# Side-chain edits in a minibinder against a phosphotransferase IIA component

The target is the cellobiose-specific component IIA of the phosphotransferase system from Halobacteroidaceae.

Target sequence: MSQQVNLNKVAFNITLHGGNAKDLAHDALKAAKEGNNERAENLLEEAREEFNKGHEVQSQAMKQDDKEDKVYTNMLLAHAMDHLMAAKSEMVLIEELIELHQKVEG

Starting binder sequence: NDDGSILSPEALEEFLEYIADLVDEVIARRLRRGEPLDPNAILDEVMELADGALNEPYEAIAILRIAQTLSRKLREVARARRQ

Folding the sequences together gives this model.
Amino acid sequence: MSQQVNLNKVAFNITLHGGNAKDLAHDALKAAKEGNNERAENLLEEAREEFNKGHEVQSQAMKQDDKEDKVYTNMLLAHAMDHLMAAKSEMVLIEELIELHQKVEG
Amino acid sequence: NDDGSILSPEALEEFLEYIADLVDEVIARRLRRGEPLDPNAILDEVMELADGALNEPYEAIAILRIAQTLSRKLREVARARRQ
């Protein structure tokens, strides 16, 4: 029996993965400031994986809607997608901050 | 009947703190009982516990708060287990 995509669960999972990605990136920055560059890079990899999971959830939901010839966005889903993009923006800035910190140290 | 669901900023904060407290209670119970910390299962349980307090549009906001709280709390649990 097929089931329709639950847009609220989609939004929940996108937001969850976006939050995970953001938290991991901030942990990576903290590790880099403590001098642990290997841990910082591992945490950045985990952050990228979490972002990709959120992006996959979004992509699958959009594909399902297209196949049923029903395309709509509710405010919750739009907000979740914005949260995911904000997490990506923070990750990019954090990567640059880590790079700068490493150059200053040497 | 002026649109049915507008909470003051203070009442909204109290509602969202209530939702966050439910997430904490579910996580704590599952940890005590050795139950899985699956995020979607926790969402379902929190939504059941909040039954009667969830009205549109506040159901959508509660879902976001649950996701944000779970993101932070599950990371905290994972860090504690590594120590």

Nothing here has been measured: all structures and all effects on binding are a model's predictions.

1. The variant P57E/A60Q/R72H alters binder helix 3, where A60 rests on target L76, R72 grazes target D23 and P57 makes no lasting contact. It is a better predicted binder than the start and becomes the parent, the design on which further edits are made. Contacts at the edited positions stay much the same, so they neither explain the gain nor single out an edit.

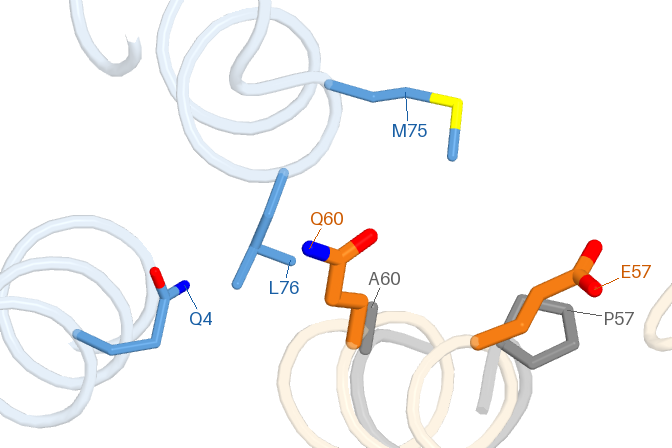
A60Q and P57E near target Q4, M75 and L76, with old side chains gray, new ones orange and target residues blue. Dashes in these pictures mark polar contacts in a single prediction; the text follows the consensus of the predictions, so the two can differ.

2. In L43Q/I63Y, the edits replace a helix 2 leucine lying against target F12 and a helix 3 isoleucine touching target N8, F12 and L76. The variant underperforms in silico, and the parent stays. Binder Q43 still meets F12, but Y63 trades F12 and L76 for target K9. More polar side chains probably suit this hydrophobic patch less well.

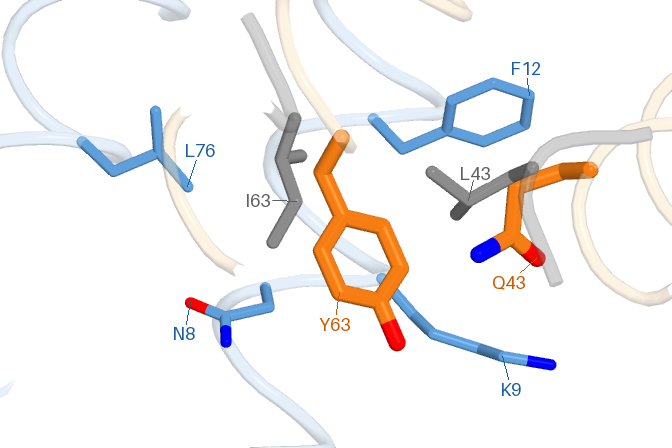
I63Y and L43Q beside target N8, K9, F12 and L76.

3. N40Y/I63F/I66H puts rings at three positions that touch target F12; binder N40, in helix 2, also hydrogen-bonds to target N13. The modelled interaction gets much weaker, and the edits are dropped. The model cannot place this variant reliably, so crowding around F12 is only a possible cause.

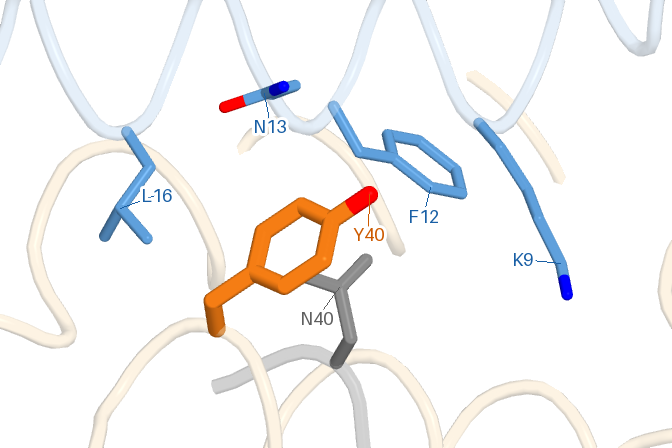
N40Y with target K9, F12, N13 and L16.

4. Q60F/L64P changes two helix 3 residues that cover target L76, with L64 also reaching target H79. The result is a poorer predicted binder and is set aside. Binder F60 adds target M75, while P64 keeps H79 but loses L76. Proline lacks a backbone amide hydrogen and may distort the helix, though its effect is not isolated.

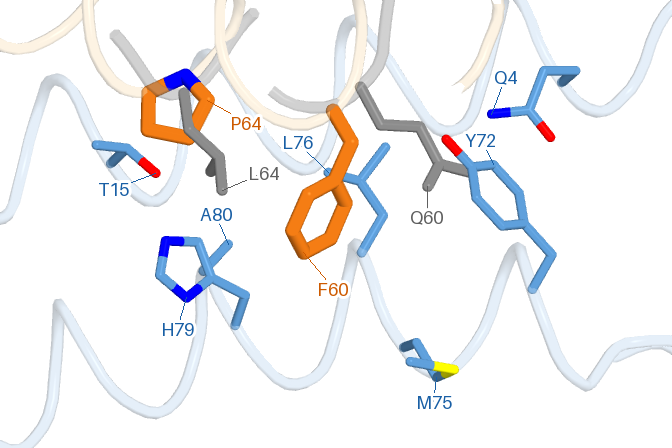
L64P and Q60F near target M75, L76 and H79.

5. Q68K lengthens a helix 3 side chain that only brushes target T15 and H83. This variant outperforms the parent in silico and replaces it. The lysine settles against both residues, and binder L43 and A67 pick up target K9 and L16, respectively. No salt bridge appears, so the benefit probably comes from packing by lysine's long hydrocarbon stem.

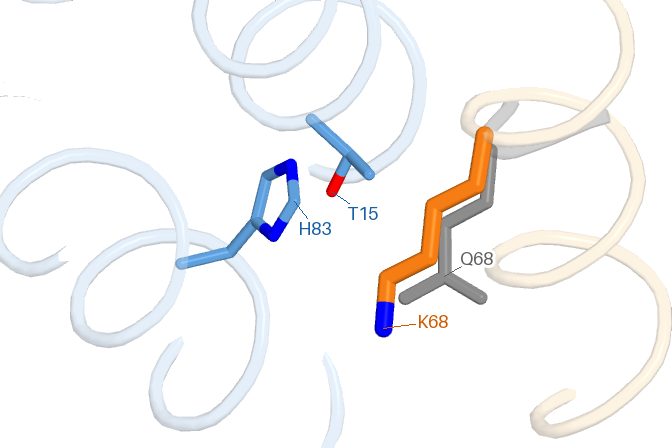
Q68K beside target T15 and H83.

6. L70F substitutes an aromatic ring for a helix 3 leucine that sits on target F12. The modelled interaction weakens sharply, so the parent is retained. Binder F70 touches target L16 instead of F12, and binder N40 loses F12 too. The ring may be too bulky for the space that leucine fills.

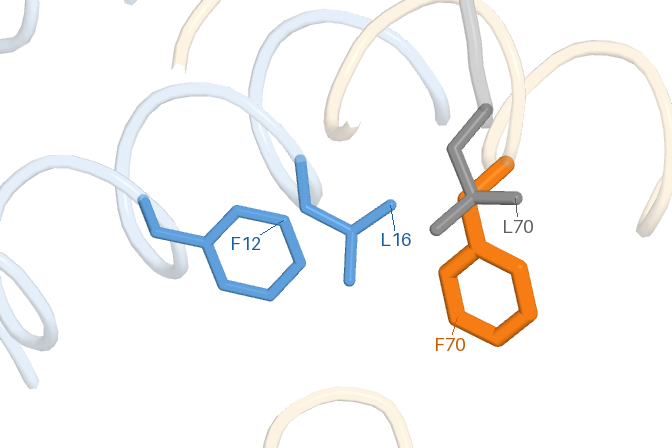
L70F with target F12 and L16.

7. L43S/E59N/I63N introduces small polar residues. In the parent, L43 contacts target K9 and F12, E59 skims target N8, and I63 contacts target N8, F12 and L76. The variant is a far poorer predicted binder and is discarded. Binder S43 loses K9, N59 has no stable partner, and N63 loses L76 while hydrogen-bonding to the N8 backbone. That bond apparently cannot make up for the lost nonpolar surface.

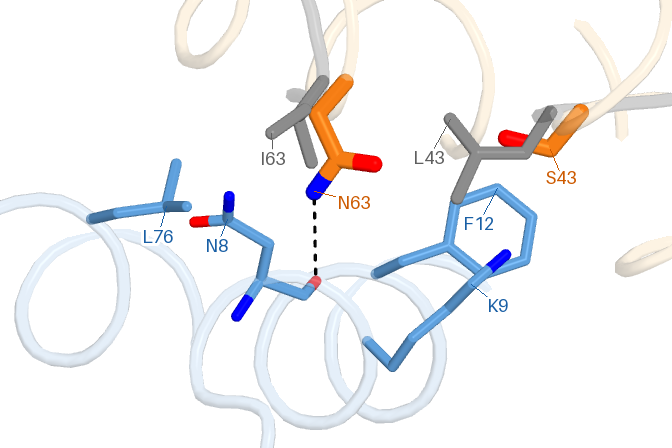
I63N and L43S near target N8, K9, F12 and L76.

8. I6P/L70I pairs an edit at a loop position that does not touch the target with another at the leucine on target F12. The modelled interaction gets stronger, and both edits are carried forward. Binder I70 holds F12 and adds target L16, while binder R75 gains target D23. Reaching both hydrophobic residues, as neither leucine nor phenylalanine does here, is a plausible reason, although P6 may contribute.

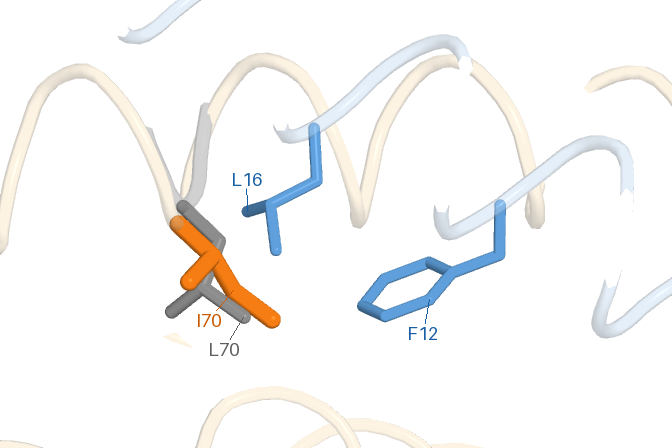
L70I beside target F12 and L16.

9. V23I slightly enlarges a residue in binder helix 1 that has no regular contact with the target. Predicted binding is essentially unchanged, and the edit is not kept. The isoleucine also stays out of the interface, which probably explains its lack of effect, though binder L64 now touches target A11.

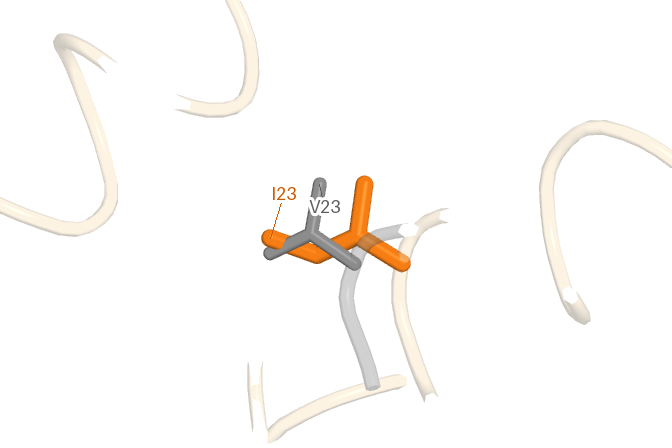
V23I, with no target residue near enough to draw.

10. Q60P/I63V/K68A shortens three side chains along helix 3: Q60 on target L76, I63 on target N8, F12 and L76, and K68 on target T15 and H83. In silico it underperforms by a wide margin, leaving the parent in place. Binder P60 retains L76, but V63 no longer reaches it and A68 loses both partners. Reduced packing and a helical proline could each play a part.

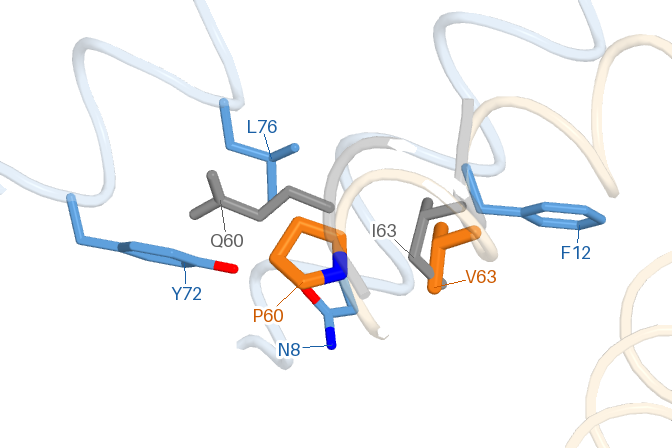
I63V and Q60P with target N8, F12, Y72 and L76.

11. L43F/E56P/H72R changes the leucine against target K9 and F12, a helix 3 glutamate with no stable contact, and the histidine that grazes target D23. A poorer predicted binder results, and the parent stands. The new residues keep the same partners, while binder N40 gains K9 and binder P39 loses F12. The larger ring at 43 may nudge helix 2, but the other edits cannot be excluded.

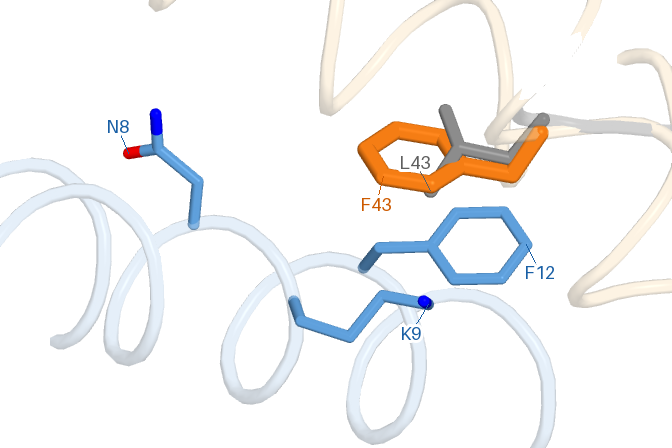
L43F near target N8, K9 and F12.

12. A67G removes a helix 3 methyl group nestled among target F12, T15 and L16. The modelled interaction becomes far weaker, and alanine stays. Glycine scarcely reaches those residues, and binder L64 loses T15. This lone edit shows how much the prediction depends on the methyl, which probably both fills a small hollow and steadies the helix.

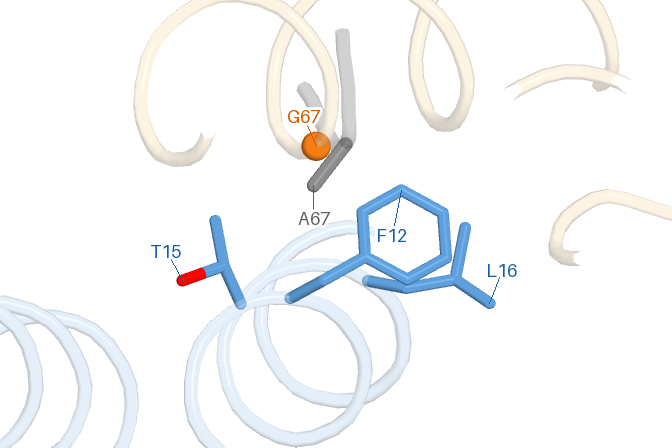
A67G with target F12, T15 and L16.

13. L43I/S71H/R75Y spans both interface helices. Binder L43 touches target K9 and F12, S71 lies against target G19 and N20, and R75 contacts target D23 and L24 and forms a salt bridge with target D27. The variant heavily underperforms in silico and is dropped. Binder H71 makes hydrogen bonds to G19, N20 and D23, but Y75 exchanges the salt bridge for a hydrogen bond and I43 loses K9. The lost charge pair, or bulk at 71, may outweigh the added bonds.

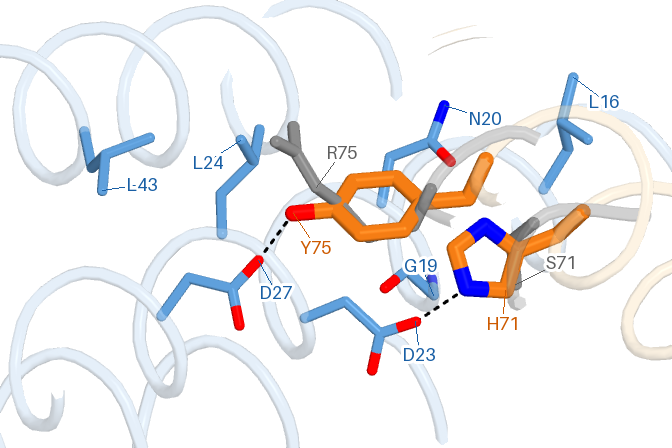
S71H and R75Y beside target G19, N20, D23, L24 and D27.

14. N40G deletes the side chain that touches target F12 and hydrogen-bonds to target N13. The variant is about level with the parent in silico and is not adopted. Glycine loses the bond and only brushes F12, suggesting that these asparagine contacts add little overall.

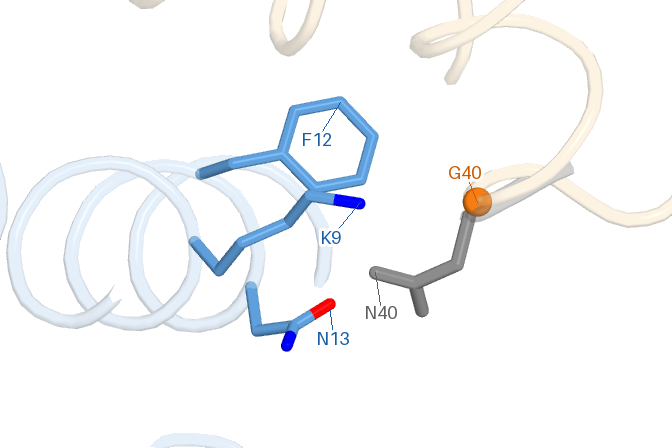
N40G near target K9, F12 and N13.

15. S71P replaces the helix 3 serine facing target G19 and N20. The modelled interaction gets weaker, so serine is kept. Proline contacts target L16 instead; further along, binder R75 loses target D23 and R79 loses its salt bridge to target D27. A bend in the helix could account for these more distant losses.

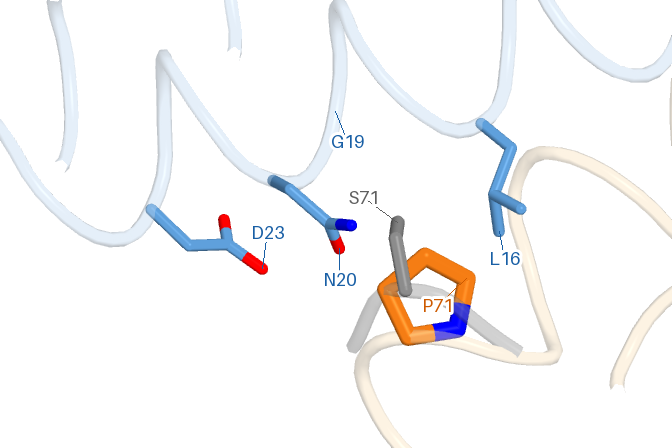
S71P with target L16, G19, N20 and D23.

16. R82A trims an arginine at the end of helix 3 that has no persistent target contact in the parent. This is a better predicted binder and becomes the new parent. The alanine just grazes target R39. Since binder R82 lies close to that arginine in the starting design, relief of repulsion between positive charges is a likely explanation.

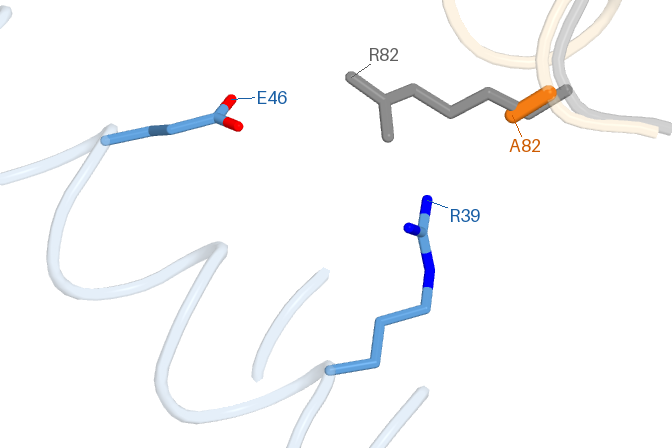
R82A near target R39 and E46.

17. L43W/L64W places tryptophans where one leucine meets target K9 and F12 and the other meets target T15, L76 and H79. The variant is a much poorer predicted binder and goes no further. Binder W43 adds target N8, and W64 gains target A80 and H83 but loses L76. Binder N40, A67 and K68 lose target F12, L16 and T15, respectively, suggesting that the large rings disrupt the neighbouring fit.

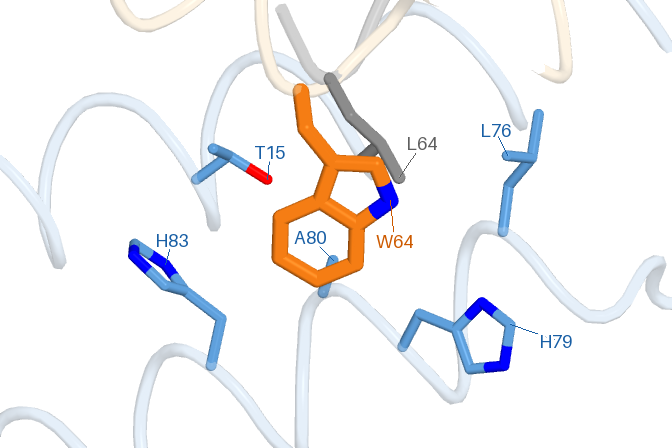
L64W with target T15, L76, H79, A80 and H83.

18. L43I/I66Y/A67V edits the surroundings of target F12, which binder L43 and A67 contact and I66 now only skims; A67 also meets target T15 and L16. The modelled interaction weakens greatly, and the parent remains. No dependable bound arrangement emerges. Valine may overfill the alanine's site, or tyrosine may crowd F12.

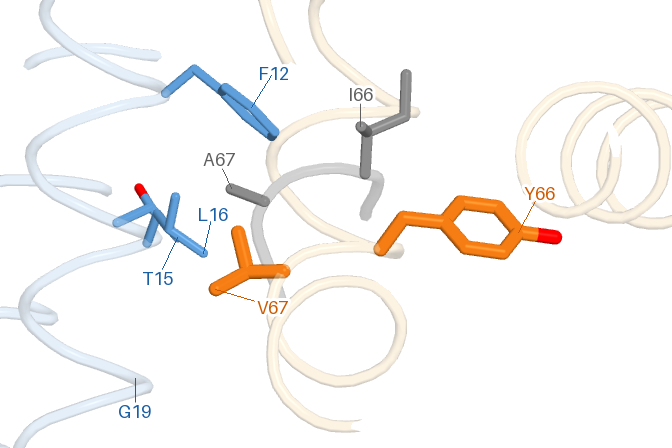
A67V and I66Y beside target F12, T15, L16 and G19.

19. I66L/A67K/I70L replaces that same alanine and two nearby isoleucines, I66 at the edge of target F12 and I70 on target F12 and L16. The variant underperforms severely in silico and is not kept. Its placement is too uncertain to assign contacts. A long, charged lysine plausibly fits the tight site poorly, although the other edits may share responsibility.

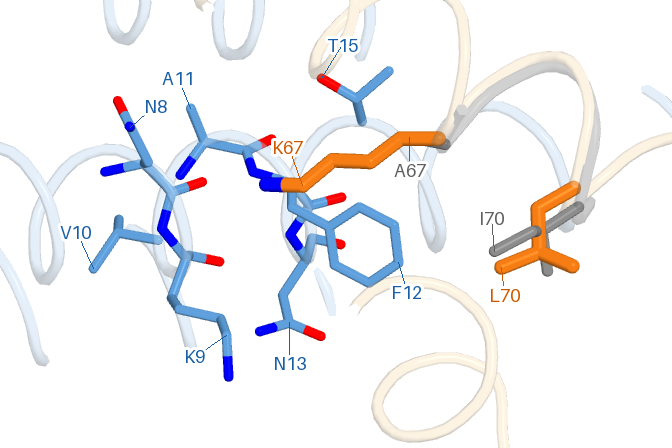
A67K and I70L, with the variant laid onto the parent's pose, near target N8, K9, F12, N13 and T15.

The best design overall is variant 16, which carries I6P/P57E/A60Q/Q68K/L70I/R72H/R82A. It is a far better predicted binder than the start, and its interface is modelled with confidence.

Final binder sequence: NDDGSPLSPEALEEFLEYIADLVDEVIARRLRRGEPLDPNAILDEVMELADGALNEEYEQIAILRIAKTISHKLREVARARAQ

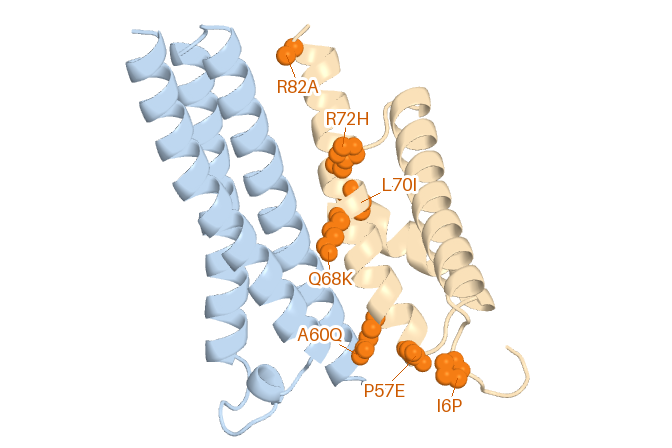
The whole final complex, with the target pale blue, the binder pale orange and side chains that differ from the start as orange spheres.

The predictions favor a close, nonpolar fit around target F12, T15 and L16, supplied by binder P39, L43, I63, L64, A67 and I70. Alanine is preferred at 67, and medium-sized aliphatic side chains at 43, 63, 64 and 70, although the evidence for 43, 63 and 64 comes only from combined edits. Beside this core, the favored design has Q60 on target L76, a long lysine at 68 against target T15 and H83, and a small serine at 71 facing target G19 and N20. The side chain of binder N40 appears dispensable.

At the edges, the predictions favor complementary charge: binder D44 pairs with target K9, binder R75 and R79 pair with target D27, and a neutral alanine at 82 suits the neighbourhood of target R39. They argue against large rings or polar replacements in the core, glycine at 67, and proline within the contacting stretch of helix 3. Added contacts or hydrogen bonds do not by themselves make a better predicted binder when existing packing or charge pairs are lost.